The target was 4-hydroxy-2-oxoglutarate aldolase from Planctomycetota.

Target sequence: MKRQSLAHRPKQQVIDELHQEGVVAVVRANEAETVLDTVSALIAGGLRTIEITLTTPGAIELIQELAGRYSREEILLGAGTVLESDEAEAAITAGAEFLISPSIEIDVINVCRKQGIAAIPGAYTPTEIRTAVKAGADIVKVFPASIGGATYLRDLAGPLPNVPLLPSGSVSFETVGDFFSAGAFAVAVGSLLVDKKLMREGNFDAISERTKQFMTHVASVRRK

Starting nanobody (VHH) binder, numbered sequentially: QVQLVESGGGLVQAGGSLTLSCVASGRIFKGYAMGWFRQAPGKEREFVAAILPIGGYTNYADSVKGRFTISRDDAKNTVYLQMNSLKPEETAVYYCAAFDLDDFDTSPDGVDYWGQGTQVTVSS

Folding the sequences together gives this model.
Amino acid sequence: MKRQSLAHRPKQQVIDELHQEGVVAVVRANEAETVLDTVSALIAGGLRTIEITLTTPGAIELIQELAGRYSREEILLGAGTVLESDEAEAAITAGAEFLISPSIEIDVINVCRKQGIAAIPGAYTPTEIRTAVKAGADIVKVFPASIGGATYLRDLAGPLPNVPLLPSGSVSFETVGDFFSAGAFAVAVGSLLVDKKLMREGNFDAISERTKQFMTHVASVRRK
Amino acid sequence: QVQLVESGGGLVQAGGSLTLSCVASGRIFKGYAMGWFRQAPGKEREFVAAILPIGGYTNYADSVKGRFTISRDDAKNTVYLQMNSLKPEETAVYYCAAFDLDDFDTSPDGVDYWGQGTQVTVSS
């Protein structure tokens, strides 16, 4: 029952699987108790690309638990809000295969490059996005996407056509088609699926059902 | 354990000014949107203002635009709310809040951490 650090997928495979699924669930919680049930509900709903934010209490231990509980085919597991190199190393050791930061964190990107892990820093302007790519970003999180929406993403794609962009913020049933039409590589979804009210109520079946509906919708809008 | 500490509340005359402060832990300060909500007697908590950790992007409730300014001091892990031209109806408990960056949800249900609140009383 050894955890296989050498069994990490090649980085390009992780990037391709992120693109194929097209959705990253951002799991942020005030208490660790509901995280495992929430992830189980997301997976039951057909979404296996999971980001555990390091602002969640016990996040490293939760990543390790999830990596032990699910096979690589069942979960594509990453860490979010990664700000420091030692946090990056701990998350990778725990089983994360991609790391997301809200900002360009050079030391985190360097750890990712050294260990063959996908690096996904946050940026907003063309200059910041180019800086992230030059530093070794594999995908750039466009954050906060809520300000400019899909129109802004489309405007970025003109001068930056080969940069994989992952908008985060204001992604919904209504907007997700527009983001993919604008060229999104994938989208990040938080409270739409990781619904704090449903978590507090223990209504994980509703999380699963909403996830199924959303993933069906995403598949539909991407087939165009 | 409380991770957000407000200060600066008090009594002020209508038309006056007041500055609220909120000190947050470094992880909360870097990882969340920081902002303010308020709760007037007999009413629900309502969004006032927010500031993002990166880029300095701000968002304000329509009722306070042009009169309130939110800002941050990264060296002190502190968020400020400068309140100018205060009105009696702005009497409320003001809460520092840390909330989800990915959704930028301004409802109370989107808030992950609340401060204890500080009373602001605007006399007519």
């Amino acid at each position: 029952m050894k955890r296989q650090s050498l069994a990490h997928r090649p980085k390009q495979q992780v990037i391709d699987e992120l693109h194929q699924e097209g959705v990253v669930a951002v799991v942020r919680a005030n208490e660790a108790e509901t995280v495992l049930d929430t992830v189980s509900a997301l997976i039951a709903g057909g979404l296996r690309t999971i980001e555990i934010t390091l602002t969640t209490p016990g996040a490293i231990e939760l990543i390790q638990e999830l990596a032990g509980r699910y096979s690589r085919e069942e979960i594509l597991l990453g860490a979010g809000t990664v700000l420091e190199s030692d946090e990056a190393e701990a998350a990778i050791t725990a089983g994360a295969e991609f790391l997301i930061s809200p900002s360009i964190e050079i030391d985190v990107i360097n750890v990712c490059r050294k260990q063959g892990i996908a690096a996904i820093p946050g940026a907003y302007t063309p200059t910041e996005i180019r800086t992230a790519v030059k530093a070794g970003a594999d995908i750039v999180k466009v954050f906060p996407a809520s300000i400019g929406g899909a129109t802004y993403l489309r405007d970025l794609a003109g001068p930056l056509p080969n940069v994989p962009l992952l908008p985060s913020g204001s992604v919904s049933f209504e907007t997700v088609g527009d983001f993919f039409s604008a060229g999104a590589f994938a989208v990040a979804v938080g409270s739409l699926l990781v619904d704090k009210k449903l978590m507090r109520e223990g209504n994980f079946d509703a999380i699963s059902e909403r996830t199924k509906q959303f993933m069906t919708h995403v598949a539909s809008v991407r087939r165009k | 354990q409380v991770q957000l500490v407000e200060s600066g509340g008090g009594l002020v005359q209508a038309g006056g000014s007041l500055t609220l402060s909120c000190v947050a832990s470094g992880r909360i300060f870097k990882g969340y949107a920081m902002g303010w909500f308020r709760q007037a007697p007999g009413k629900e908590r309502e969004f006032v203002a927010a500031i993002l950790p990166i880029g300095g992007y701000t968002n304000y409730a329509d009722s306070v635009k042009g009169r309130f300014t939110i800002s941050r001091d990264d060296a002190k892990n502190t968020v400020y709310l400068q309140m100018n031209s205060l009105k009696p109806e702005e009497t409320a408990v003001y809460y520092c809040a840390a909330f989800d960056l990915d959704d930028f949800d301004t409802s109370p249900d989107g808030v992950d951490y609340w401060g204890q609140g500080t009373q602001v009383t605007v006399s007519s």

All structures and binding outcomes described here came from computation, not from experiment.

Round 1 combined p.Gly31Phe and p.Tyr32Trp in CDR1 with p.Asp112Leu in CDR3. Relative to the starting design, which was the first template, these substitutions weakened the predicted association. Gly31 had grazed target Arg28 and Thr81, Tyr32 had rested on target Arg28 and Thr55, and Asp112 had made a backbone hydrogen bond to target Asn30 and a salt bridge to target Lys196. The variant could not be placed reliably, so crowding in CDR1 was only a possible cause. The template was kept.

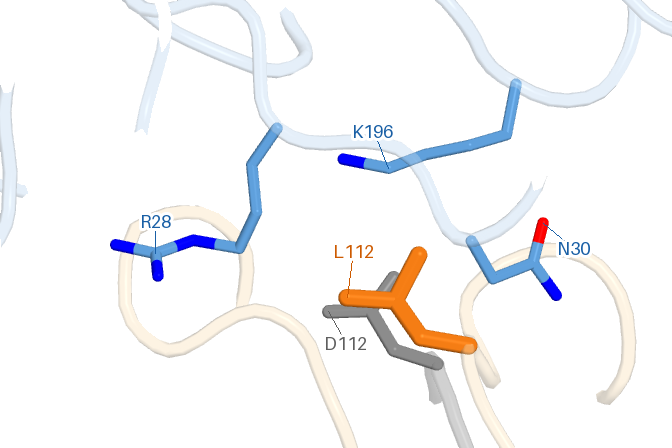
Close-up of p.Asp112Leu, with the old side chain in gray, the new one in orange, and target Arg28, Asn30 and Lys196 in blue. Throughout, dashed lines are the polar contacts of just the one model drawn; some don't hold up in repeat predictions, and the text doesn't count them.

As for p.Asp105Asn in round 2, the binder was predicted to bind about as well as before. This CDR3 aspartate had made no persistent target contact, which may explain why its charge was dispensable. The position of the asparagine was uncertain, and it was not adopted.

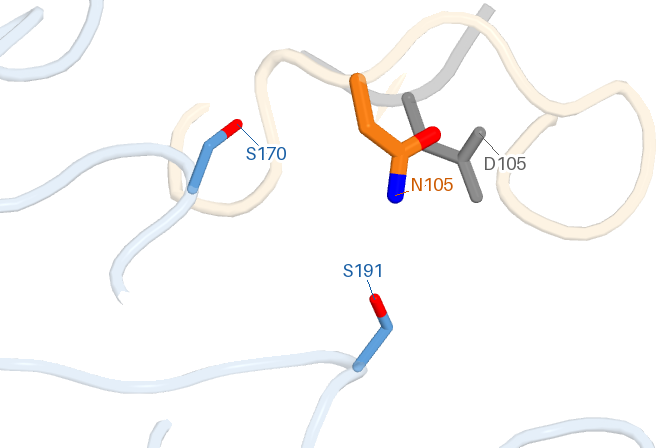
Close-up of p.Asp105Asn with target Ser170 and Ser191.

In the p.Tyr57Phe variant of round 3, predicted recognition of the target was better. Tyr57 in CDR2 had lain against target Pro144 and Ile147, and phenylalanine kept both contacts while adding target Tyr124. Removing the hydroxyl probably suited the ring to this largely nonpolar patch. The variant became the template.

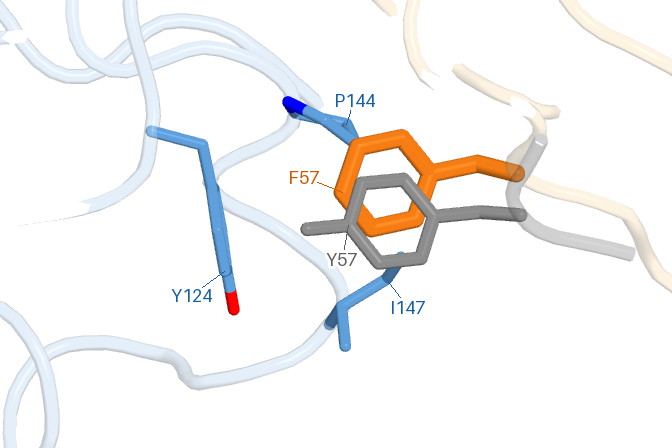
Close-up of p.Tyr57Phe with target Tyr124, Pro144 and Ile147.

Following p.Lys30Arg, p.Leu52Asn and p.Phe104Leu in round 4, the modelled complex was about equally stable. In CDR1, Arg30 preserved the contact with target Leu83 and added a salt bridge to target Glu84. In CDR2, Asn52 only brushed target Phe143 and Pro144, against which leucine had packed. Position 104 in CDR3 had no lasting contact before or after. A gain and a loss may have cancelled, or both may have been small. The template was unchanged.

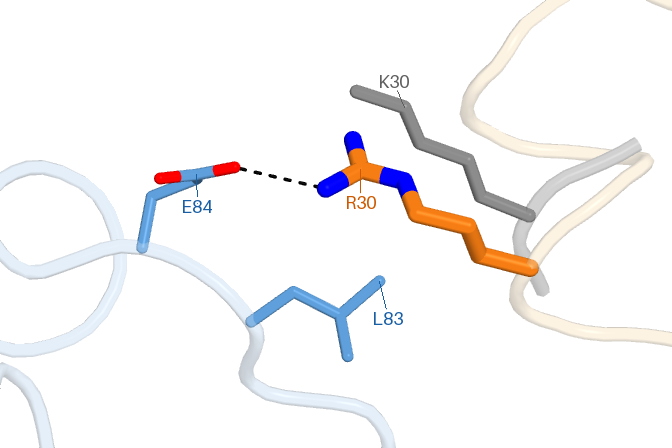
Close-up of p.Lys30Arg with target Leu83 and Glu84.

With p.Leu101Trp in round 5, the complex was predicted to hold together as before. Leu101 in CDR3 had contacted target Pro102 and Phe143, and the larger indole also reached target Lys141. The site apparently had room for extra bulk but did not reward it, and leucine was retained.

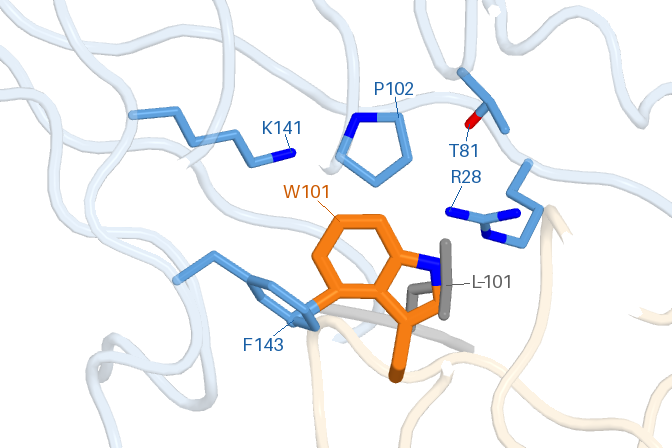
Close-up of p.Leu101Trp with target Arg28, Thr81, Pro102, Lys141 and Phe143.

Relative to the template, p.Tyr113His in round 6 did not appreciably alter the predicted association. Tyr113 in CDR3 had leaned on target Asn30, which the smaller histidine scarcely reached. A main-chain hydrogen bond between binder Asp102 and target Ser170 also disappeared. Neither contact seemed decisive, and the substitution was set aside.

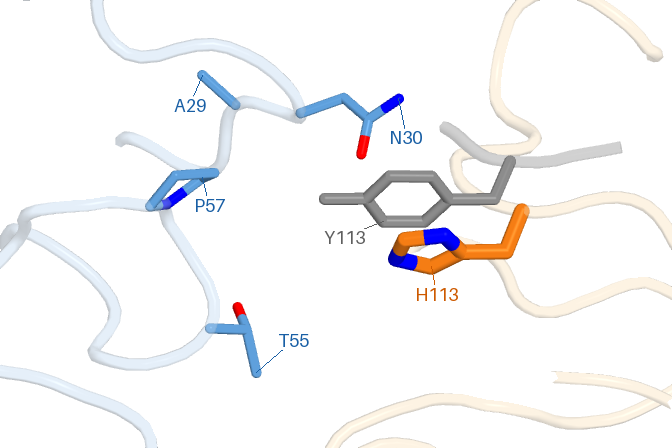
Close-up of p.Tyr113His with target Ala29, Asn30, Thr55 and Pro57.

As for p.Ile54Val, p.Leu101Pro and p.Asp112Ala in round 7, the binder ended up with about the same computed binding. Position 54 in CDR2 shifted from target Ser103 to Phe143, while Pro101 kept target Phe143 but lost target Pro102. Ala112 gave up the hydrogen bond to target Asn30 and the salt bridge to target Lys196, and binder Asp103 lost a backbone hydrogen bond to target Ser170. The Asp112 contacts thus appeared dispensable, unless the other substitutions compensated. The template stayed in place.

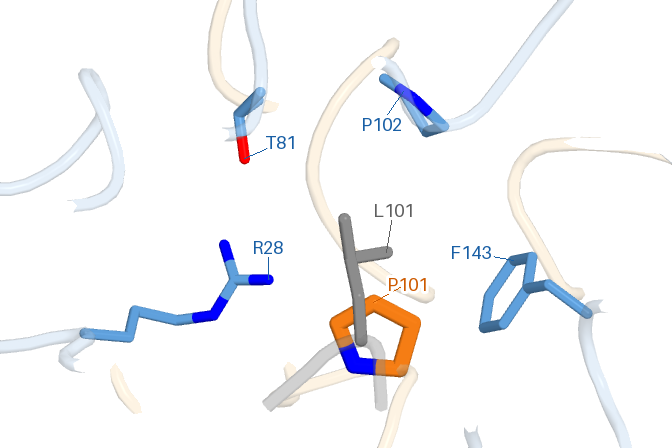
Close-up of p.Leu101Pro with target Arg28, Thr81, Pro102 and Phe143.

In the p.Gly110Gln variant of round 8, predicted recognition was far better. Gly110 in CDR3 had made only glancing contact with target Lys196. Glutamine packed against target Ser191 and Lys196 and formed hydrogen bonds to target Asp195 and the Lys196 backbone. Nearby, binder Asp105 gained a hydrogen bond to target Ser191, and binder Asp109 settled against target Lys197. The long side chain probably filled a gap, with its amide matching the polar groups around it. This variant became the template.

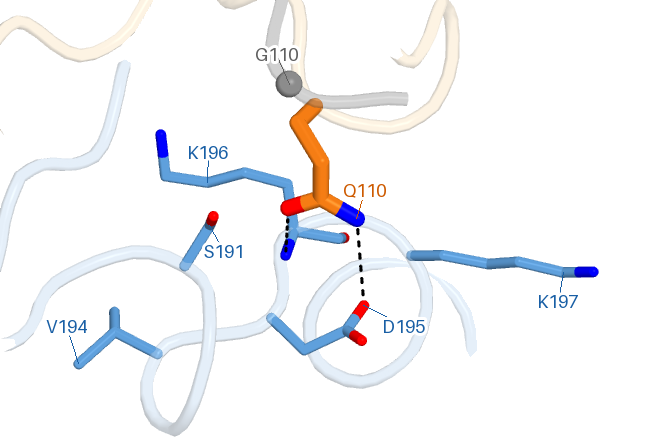
Close-up of p.Gly110Gln with target Ser191, Val194, Asp195, Lys196 and Lys197.

Following p.Phe104Asp in round 9, the predicted stability of the complex was essentially unchanged. Phe104 had skimmed target Ser146 and Ser170, whereas aspartate packed against the latter and hydrogen-bonded to it. However, binder Asp103 lost contact with target Gly190, and binder Asp105 lost its bond to target Ser191, possibly offsetting the gain. The template was retained.

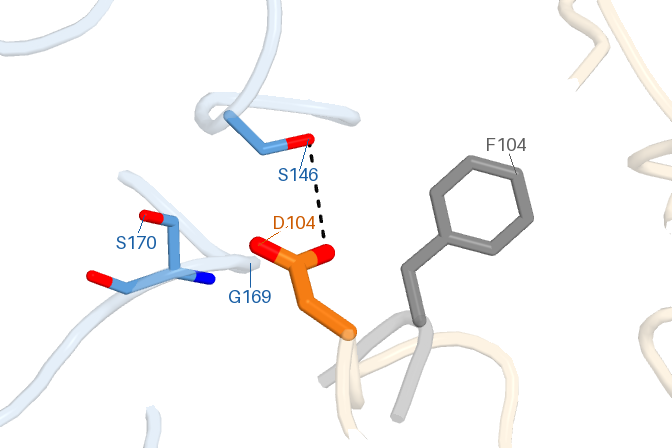
Close-up of p.Phe104Asp with target Ser146, Gly169 and Ser170.

Owing to p.Leu52Lys in round 10, the modelled complex weakened greatly. Lysine lay against target Phe143 and Pro144 as leucine had, while binder Asp103 traded packing on target Ser191 for a hydrogen bond to the backbone of target Ser170. These modest changes did not explain so large a loss. A positive charge may have been costly against this nonpolar patch, close in sequence to target Lys141. The substitution was discarded.

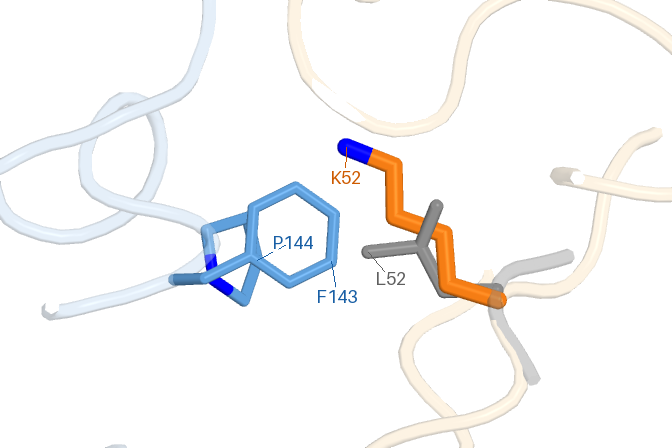
Close-up of p.Leu52Lys with target Phe143 and Pro144.

Relative to the template, p.Lys30Arg alone in round 11 left the predicted association about the same. Lys30 had only just reached target Leu83, whereas arginine packed against it and formed a salt bridge with target Glu84. Binder Asp102 also paired with target Arg28. The new ion pairs may have done little more than repay the cost of shedding water, and the template was not replaced.

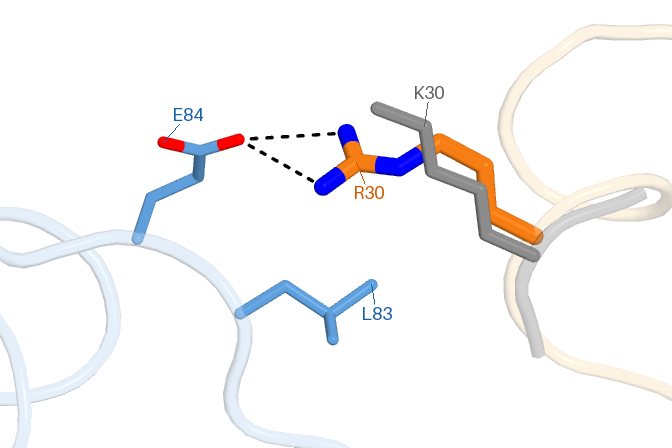
Close-up of p.Lys30Arg with target Leu83 and Glu84.

As for p.Lys30Arg, p.Leu101Pro and p.Phe104Asp together in round 12, the binder was predicted to bind better. Arg30 packed against target Leu83 and paired with target Glu87, while binder Arg27 gave up that partner and bonded to the backbone of target Thr55. Pro101 exchanged target Pro102 for Arg28 and kept target Phe143, and Asp104 again bonded to target Ser170. Binder Asp102 gained a salt bridge to target Arg28 but left target Val26, and binder Ile54 moved from target Phe143 to Pro102.

Each substitution had appeared earlier without benefit, so they may have cooperated in this background, perhaps with proline stiffening CDR3. None could be credited alone, and all three entered the template.

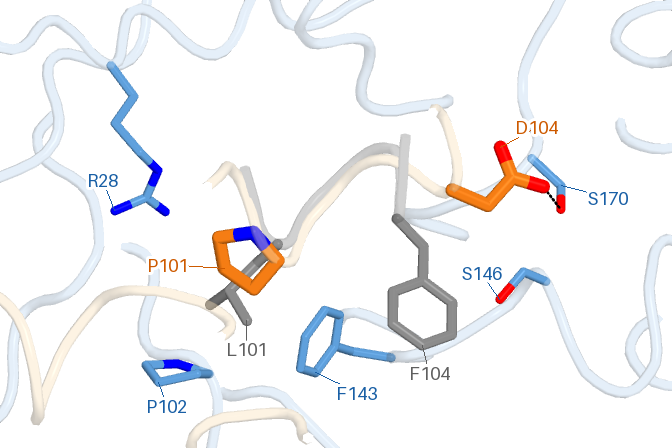
Close-up of p.Leu101Pro and p.Phe104Asp with target Arg28, Pro102, Phe143, Ser146 and Ser170.

In the round 13 variant, carrying p.Asp100Asn, p.Asp105Ser and p.Asp112Trp in CDR3, predicted recognition was far poorer. Asp100 had formed salt bridges with target Arg28 and Lys196, but asparagine offered only packing and a hydrogen bond to the former. Ser105 lost a marginal contact with target Ser191. Trp112 spread over target Arg28, Ala29, Asn30, Lys196 and Met199 but forfeited the salt bridge to that lysine. Binder Asp103 also stopped packing against target Gly190 and Ser191. Removing several carboxylates from a loop facing basic residues probably outweighed the broader contact, although the individual effects were not separated. The template was kept.

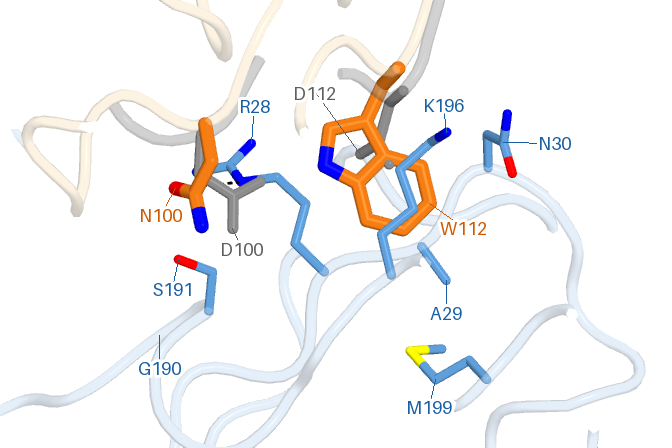
Close-up of p.Asp112Trp and p.Asp100Asn with target Arg28, Ala29, Asn30, Gly190, Ser191, Lys196 and Met199.

Following p.Met34Ile, p.Ile54Val and p.Phe99Leu in round 14, the complex was predicted to be more stable. Val54 kept target Pro102 and exchanged target Ser103 for Phe143, a plausible match for a small nonpolar side chain. Positions 34 in CDR1 and 99 in CDR3 had no sustained target contact before or after, so any effect was presumably indirect. Binder Arg27 gained target Leu54 and regained target Glu87 while losing its hydrogen bond to target Thr55, and binder Asp103 lost its packing against target Gly190 and Ser191. The source of the gain remained unresolved, and all three substitutions were carried forward.

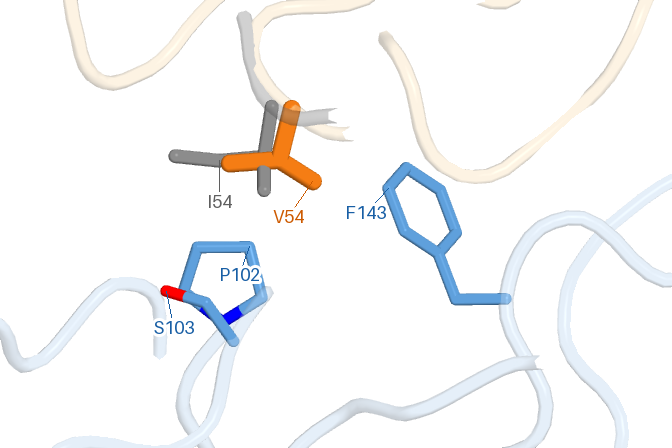
Close-up of p.Ile54Val with target Pro102, Ser103 and Phe143.

With p.Leu52Glu in round 15, the modelled complex stayed about as strong as before. Leucine had packed against target Phe143 and Pro144, whereas glutamate merely grazed the former. Binder Asp102 came to rest on those two residues, losing its polar links to target Arg28, Lys141 and Ser168, while binder Asp100 gained a salt bridge to target Lys196. The contacts did not readily explain why this cost so little. Leucine was retained.

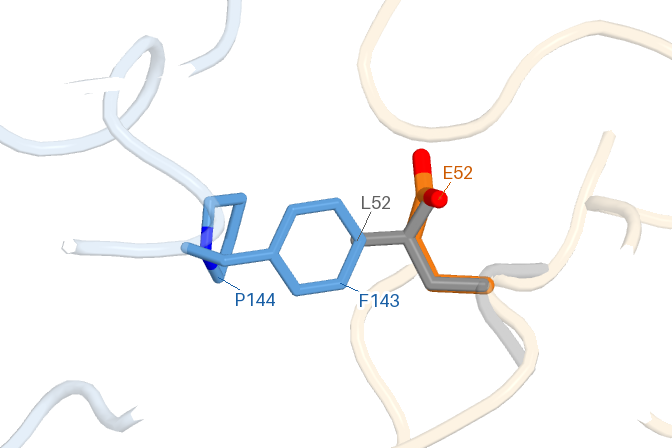
Close-up of p.Leu52Glu with target Phe143 and Pro144.

The best design overall was the round 14 template, which carried p.Lys30Arg, p.Met34Ile, p.Ile54Val, p.Tyr57Phe, p.Phe99Leu, p.Leu101Pro, p.Phe104Asp and p.Gly110Gln. Its interface was modelled with confidence, and its predicted binding was far better than that of the starting design.

Final sequence: QVQLVESGGGLVQAGGSLTLSCVASGRIFRGYAIGWFRQAPGKEREFVAAILPVGGFTNYADSVKGRFTISRDDAKNTVYLQMNSLKPEETAVYYCAALDPDDDDTSPDQVDYWGQGTQVTVSS

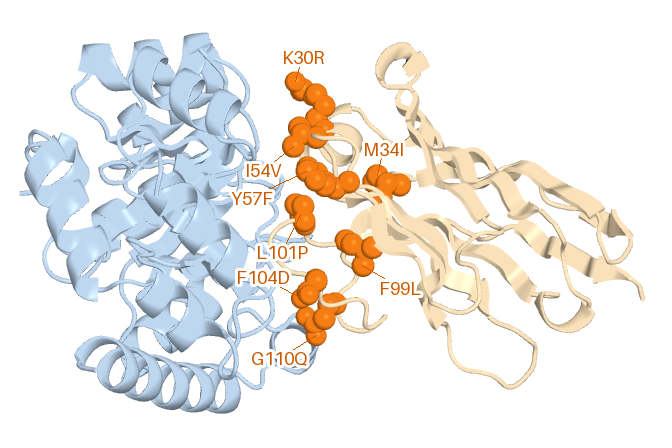
The whole final complex, with the target in pale blue, the binder in pale orange, and side chains that differ from the start as orange spheres.

Taken together, the predictions favored an acidic CDR3 facing the target's basic residues. Binder Asp100 and Asp102 paired with target Arg28, Asp102 also with target Lys141, and Asp112 with target Lys196, while binder Asp103 to Asp105 met target Ser170 and Ser191. The clearest single gains came from a long, neutral polar side chain, Gln110, beside target Asp195 and Lys196, and a nonpolar ring, Phe57, against target Tyr124, Pro144 and Ile147. In CDR1, Arg27 and Arg30 complemented target Glu87 and Glu84, and Tyr32 covered target Arg28 and Thr55. The compact Val54 and Pro101 beside target Phe143 were favored only within combinations, as were binder Arg30, Ile34, Leu99 and Asp104.

The predictions disfavored lysine at binder position 52, although asparagine and glutamate were tolerated there. They also disfavored the joint replacement of Asp100, Asp105 and Asp112, and bulkier aromatics at positions 31 and 32 combined with Leu112. Extra contacts alone, as with Trp101 or Arg30 by itself, were not enough to improve predicted binding.